# Editing a nanobody against the RelE toxin

The target is the bacterial addiction module toxin RelE.

Target sequence: MLEIKVEKSFQKDIQRDKKSGKYKDEEFDELKSIIQKLQNNEEIDKKYKRHPLKGTMLELESIHIKNDWLLIFAIEGTFLTLIMLGKHTQVYKKYK

Starting nanobody, numbered sequentially along the chain: EVQLVESGGGLVQAGGSLRLSCVASGITLEDEAMAWYRQPPGNERDWVATILIFATSYADSVKGRFTVSRDNAKNTLYLQMNSLEPEDTATYYCWDLIRRIWGQGTLVTVSS

Folding the sequences together gives this model.
């Protein structure tokens, strides 16, 4: 089971999205389920479009919880690092 | 000064319960990503539980027996430990995942 690390950017992103009212409890439950599966090295359903992001030192990956709600994370050694969460525009302006 | 202070440890018989507290000062925990770790005597520090604003997760060894929670008004993180076993004997630490601050620890000893 992978140990969770959390970046400050993810903490700010999740707080924003929790307070925004744009996402329902079911959508946060879906995010929780995805994170639990990543921790346990379980397969992620193809509908979530898990794929690597190019050009990063941490070998970042993306998962679409929804069409325009993305989790950015990295798996390194025994750690799962939660890096960013948000719409494409919110995530990609911080990613470079 | 920023501090995390654990309390509530002690000696308990197997099958018993304890509730640990982690009080923060100099910082506000306000839905911050937090965790509990434990260090058994002579061993490395092991992950126990993590609490995020949207989720909790537990190591397999404690799942169903331990519950992490928080009270933002008291700036306090809790670990409720039920059905304690001798293998749970350790110094328990709270950890702030964002600020990367350890508490000083509280000792739990479970006798058989």
């Amino acid at each position: 089971m992978l140990e969770i690390k959390v970046e400050k950017s993810f903490q700010k992103d999740i707080q924003r999205d929790k307070k925004s009212g744009k996402y329902k409890d079911e959508e946060f439950d879906e995010l929780k389920s995805i994170i639990q599966k990543l921790q346990n090295n379980e397969e992620i359903d193809k509908k979530y479009k898990r794929h690597p992001l190019k050009g990063t030192m941490l070998e970042l990956e993306s998962i679409h919880i929804k069409n325009d709600w993305l989790l950015i994370f990295a798996i390194e050694g025994t750690f799962l690092t939660l890096i960013m969460l948000g719409k494409h525009t919110q995530v990609y302006k911080k990613y470079k | 000064e920023v501090q995390l202070v654990e309390s509530g440890g002690g000696l308990v018989q197997a099958g018993g319960s304890l509730r640990l507290s982690c009080v923060a000062s100099g910082i506000t925990l306000e839905d911050e990503a937090m965790a509990w770790y434990r260090q058994p005597p002579g061993n490395e520090r092991d992950w126990v539980a993590t609490i995020l604003i949207f989720a909790t997760s537990y190591a397999d060894s404690v799942k169903g027996r331990f519950t992490v929670s928080r009270d933002n008004a008291k700036n306090t993180l809790y670990l409720q430990m039920n059905s304690l076993e001798p293998e749970d004997t350790a110094t328990y630490y709270c950890w702030d995942l964002i600020r990367r601050i350890w508490g000083q620890g509280t000792l739990v000893t479970v006798s058989s």

The structures here, and the binding outcomes drawn from them, are computed rather than measured.

## CDR1, CDR2 and the target helices

The first mutant changes E to K at position 30, in the nanobody's CDR1. Its predicted binding strength is far lower than that of the starting design, our baseline. E30 only grazes target Q15, yet with lysine the complex cannot be placed reliably. Charge reversal may matter, but so slight a contact does not explain the loss.

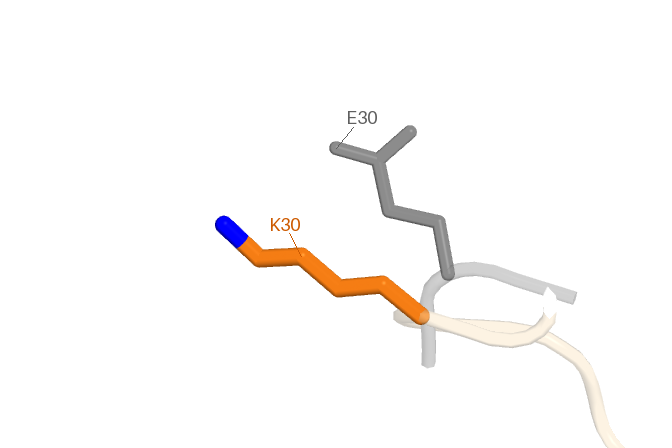
E to K at position 30, overlaid on the baseline pose, with the old side chain gray and the new one orange; target residues, otherwise blue, are too distant to draw. Each close-up shows one of several predicted models, with close polar atoms joined by dashes; the discussion ignores those that don't recur across predictions.

S to G at position 57, in CDR2, sharply reduces predicted target engagement. The serine lightly touches target I4 and Q39, and the mutant has no dependable pose. Glycine removes the hydroxyl and frees the backbone, either of which could unsettle this stretch.

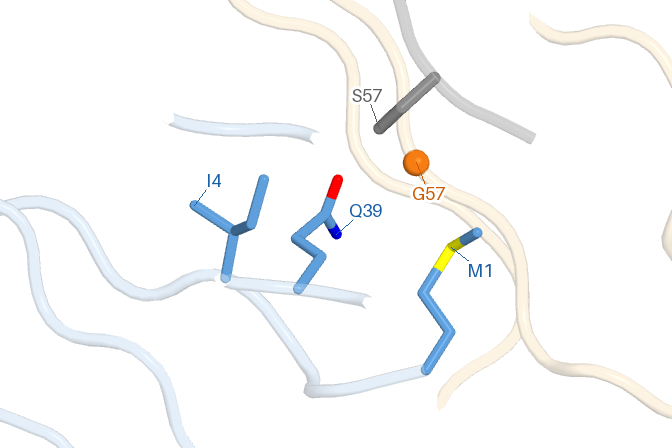
S to G at position 57, with target M1, I4 and Q39.

F to T at position 54, also in CDR2, leaves the nanobody a much weaker predicted binder. The ring sits among target F10, I14, F28, L31, K32 and I35, a largely hydrophobic pocket formed by helices. Threonine gives no reliable complex, probably because it is too small and polar to fill that space.

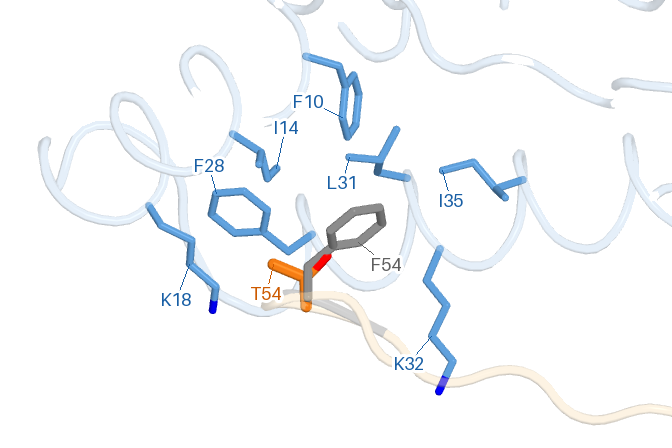
F to T at position 54, overlaid on the baseline pose, with target F10, I14, F28, L31, K32 and I35.

Following I to M at position 53, the modelled complex shows severely impaired binding. This CDR2 isoleucine rests against target I14, Q15 and K18, while the mutant's placement is uncertain. Both side chains are hydrophobic, so the stiffer, branched shape of isoleucine may be what counts.

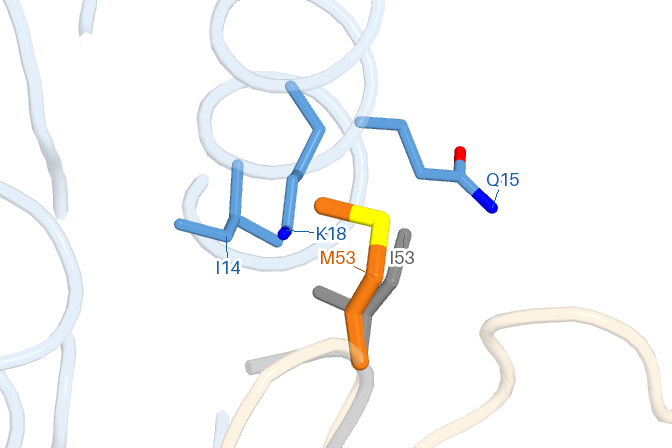
I to M at position 53, overlaid on the baseline pose, with target I14, Q15 and K18.

Binding after E to S at position 30 is predicted to be greatly reduced. Again a glancing contact with target Q15 gives way to an unreliable pose. Since neutral serine fails as lysine does, losing the glutamate looks like the common cause. The starting design remains the baseline.

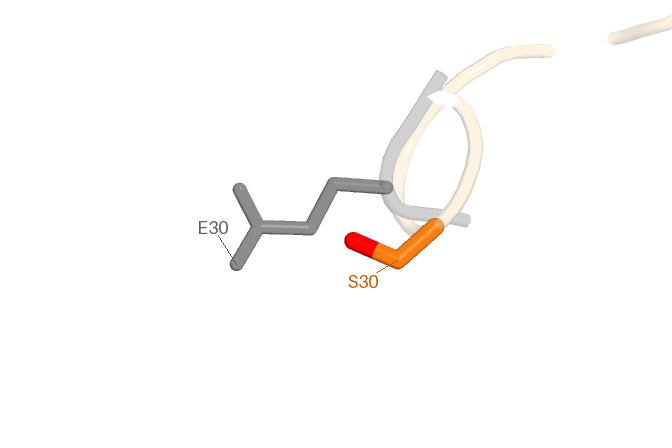
E to S at position 30, overlaid on the baseline pose, with no target residue near enough to draw.

## The target strand and the helix around Q11

With L to N at position 97, in CDR3, predicted binding strength is far higher than for the baseline. Leucine lies against I4 and V6 on a target strand. Asparagine hydrogen-bonds to the backbone of both and packs against K5 and V6, while binder R100 gains its own bond to the target V6 backbone. The strand seems to offer free backbone groups that an amide can satisfy and a hydrocarbon cannot. This mutant becomes the baseline.

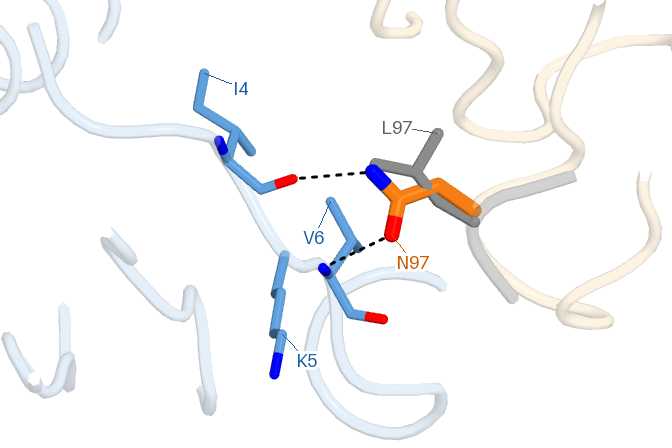
L to N at position 97, with target I4, K5 and V6.

D to F at position 31, in CDR1, reduces modelled target engagement. The backbone hydrogen bond to target Q11 survives, and the ring leans on target Q15 and K19. That polar, lysine-bearing surface probably suits a carboxylate better than an aromatic ring, and D31 stays.

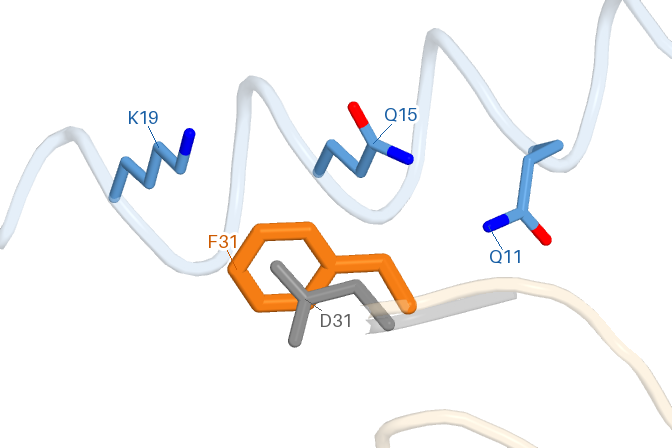
D to F at position 31, with target Q11, Q15 and K19.

I to V at position 98 makes the nanobody a stronger predicted binder. This CDR3 isoleucine contacts target V6, K8 and Q11, whereas valine keeps only K8 and Q11. The shorter branched side chain may fit more easily between strand and helix, though the contacts alone do not explain the gain. V98 joins N97 in the baseline.

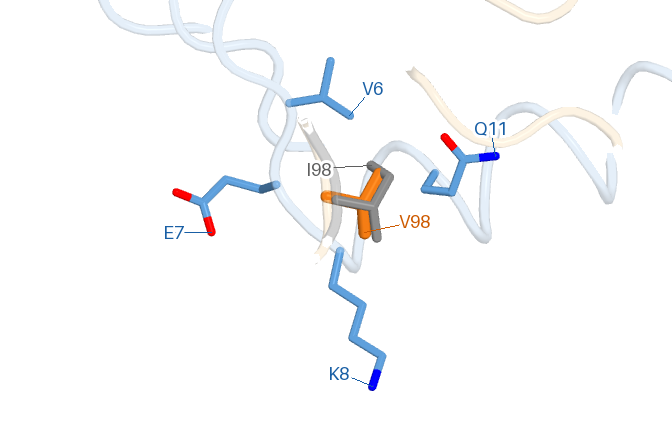
I to V at position 98, with target V6, E7, K8 and Q11.

## The hydrophobic pocket and its surroundings

Following L to V at position 52, in CDR2, the complex shows much poorer computed binding. Leucine just brushes target V6 and L82, and valine yields no trustworthy pose. Leucine may support the loop's shape in a way its sparse contacts do not reveal.

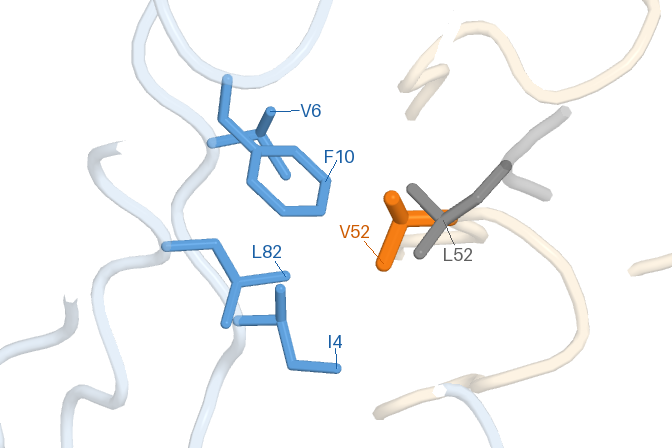
L to V at position 52, with target I4, V6, F10 and L82.

Binding after D to H at position 31 is expected to fall steeply. In the baseline, D31 bonds through its backbone to target Q11 and rests on Q15; with histidine, the docking is uncertain. Taken with the phenylalanine result, this suggests a preference for small size, negative charge or both.

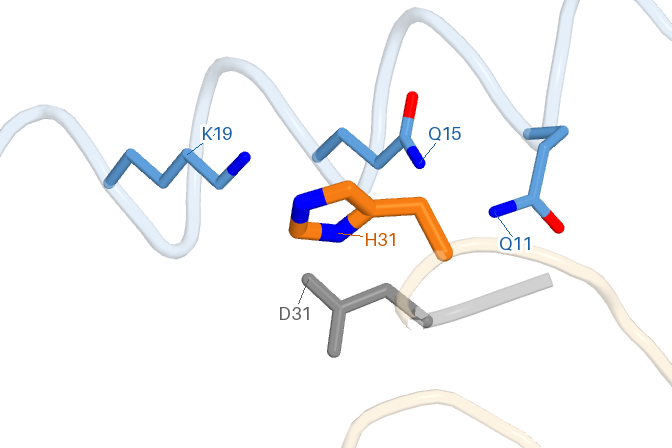
D to H at position 31, overlaid on the baseline pose, with target Q11, Q15 and K19.

For F to M at position 54, predicted binding strength is lower than for the baseline. Methionine still reaches target I14, L31 and K32 but loses F10, F28 and I35, while binder S57 gains a hydrogen bond to target Q39. A flexible hydrophobic chain appears to be only a partial substitute for the broad ring.

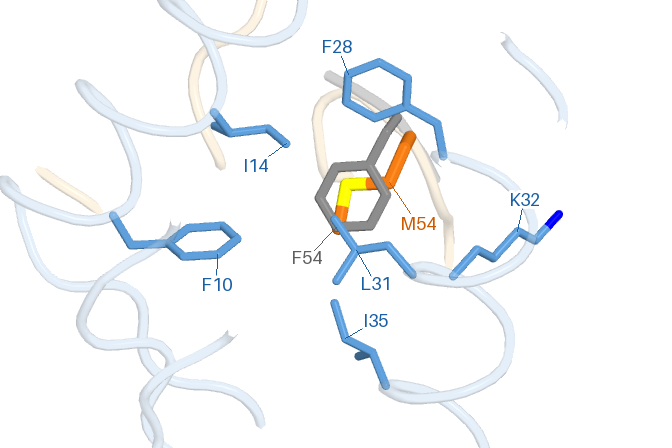
F to M at position 54, with target F10, I14, F28, L31, K32 and I35.

E to R at position 32, in CDR1, greatly reduces predicted engagement. Either residue only skims target Q11, so the contact changes lie elsewhere. Binder D31 gains a salt bridge to target K18 and binder N97 picks up target K5, but binder F54 loses target F10 and F28. Poorer seating in the pocket may outweigh those gains.

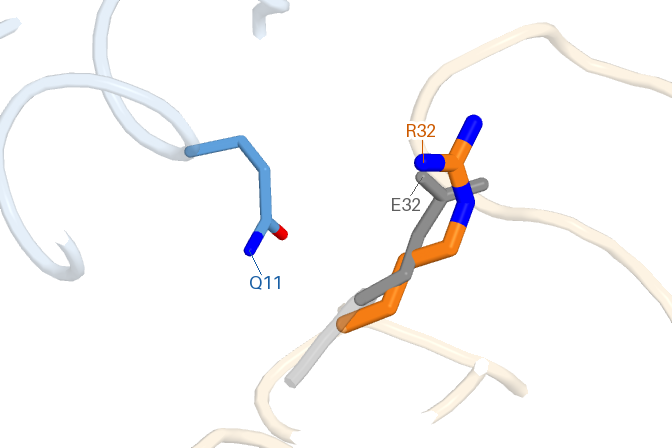
E to R at position 32, with target Q11.

I to Y at position 53 leaves a far weaker binder in the prediction. Isoleucine contacts target I14 and K18 in this baseline; tyrosine keeps K18 but trades I14 for F28. As with methionine, a longer side chain seems a poor match for this helical surface.

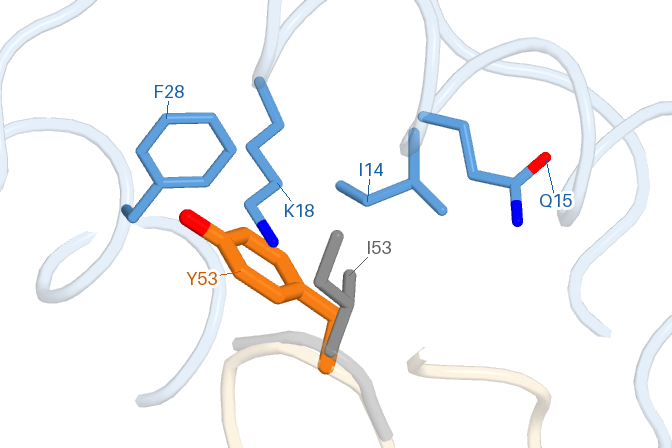
I to Y at position 53, with target I14, Q15, K18 and F28.

## CDR3 along the target strand

Following V to Q at position 98, modelled binding is severely impaired. Valine's packing against target K8 and Q11 gives way to marginal contacts with K8, Q11 and Q15. Binder N97 loses its bond to the target I4 backbone, binder F54 loses target F28, and binder K63 replaces W47 against target M1. The longer polar side chain appears to shift the whole interface.

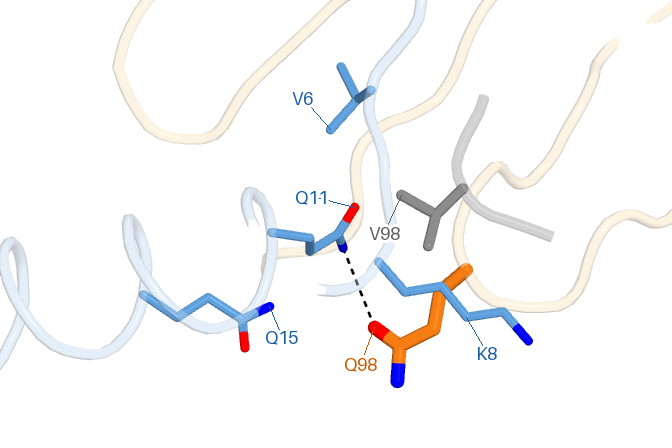
V to Q at position 98, with target V6, K8, Q11 and Q15.

Binding after N to L at position 97, which restores the starting residue, is predicted to drop sharply. Leucine packs against target I4 and V6 but cannot make asparagine's hydrogen bonds to their backbone. Binder R100 also loses its bond to target V6, and binder F54 its contact with target F28. This supports the idea that backbone bonding anchors CDR3, and N97 stays.

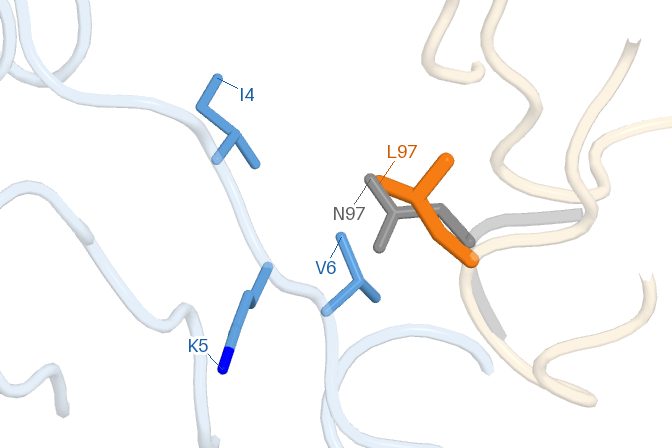
N to L at position 97, with target I4, K5 and V6.

## CDR2 at the pocket's edges

With A to M at position 55, in CDR2, predicted binding strength is higher than for the baseline. Alanine touches only target K32, while methionine also reaches I35, plausibly extending the hydrophobic patch beside binder F54. Binder S57 gains a hydrogen bond to target Q39, though that bond also appears with methionine at position 54 and so does not guarantee a gain. M55 is carried into the baseline.

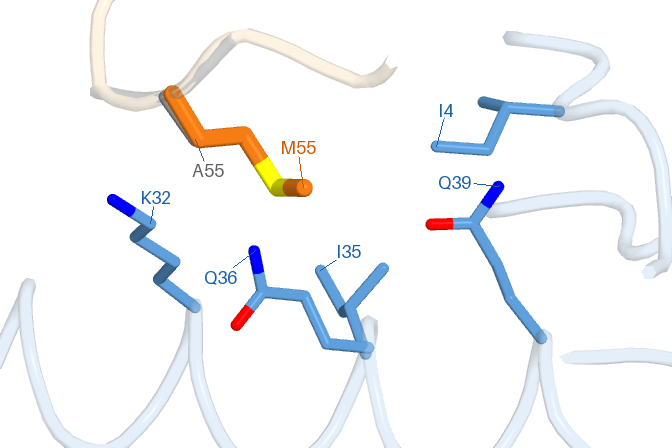
A to M at position 55, with target I4, K32, I35, Q36 and Q39.

L to V at position 52, made on this new baseline, strongly reduces predicted engagement. Leucine lightly touches target V6 and L82; valine grazes only V6, and binder R100 loses its bond to the target V6 backbone. Failure in two backgrounds suggests that L52 helps position other parts of the interface.

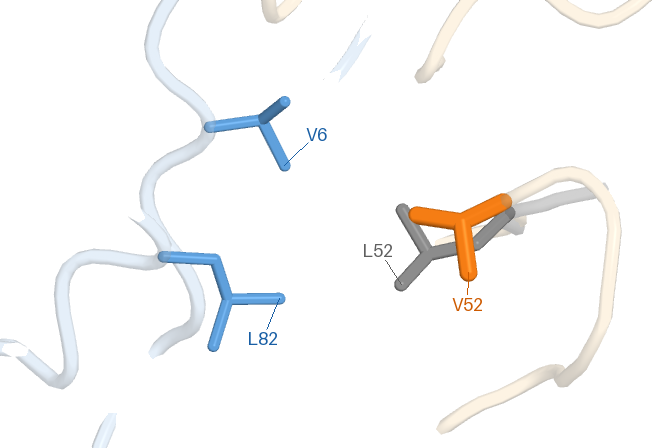
L to V at position 52, with target V6 and L82.

## The whole interface

The best design combines L to N at position 97, I to V at position 98 and A to M at position 55. It is predicted to bind far better than the starting nanobody, and its interface is modelled with confidence.

Final sequence: EVQLVESGGGLVQAGGSLRLSCVASGITLEDEAMAWYRQPPGNERDWVATILIFMTSYADSVKGRFTVSRDNAKNTLYLQMNSLEPEDTATYYCWDNVRRIWGQGTLVTVSS

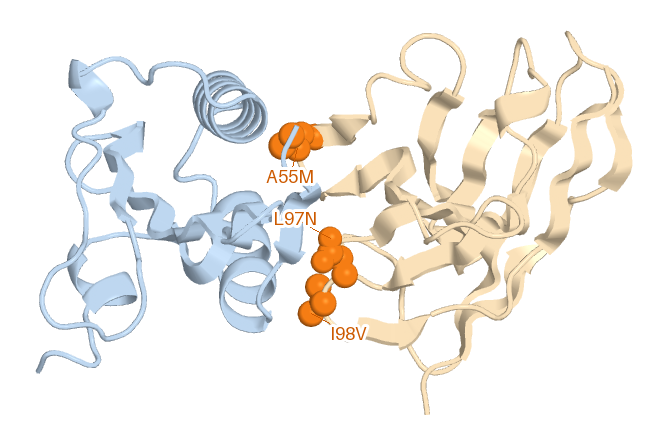
The final complex, with the target pale blue, the binder pale orange and the side chains that differ from the start as orange spheres.

Along the target strand, the predictions favor hydrogen bonding to the backbone: an asparagine at binder position 97 for target I4 and V6, with a compact valine beside it at 98. Binder R100 adds a bond to the target V6 backbone and a salt bridge to E7, despite lying near the like charge of target K5. Binder A33 meets target V6 and Q11, and framework residues Y37 and W47 meet target E3, although none of these supporting positions is tested by an edit.

Against the helices, the predictions favor well-fitted hydrophobic side chains on CDR2: phenylalanine at 54 to fill the pocket, isoleucine at 53, and methionine at 55 to reach target I35. They also favor keeping the binder's acidic E30, D31 and E32, along with L52 and S57, even where direct contact is slight. They argue against leucine at 97, a long polar residue at 98, longer side chains at 53, rings at 31 and removing the ring at 54.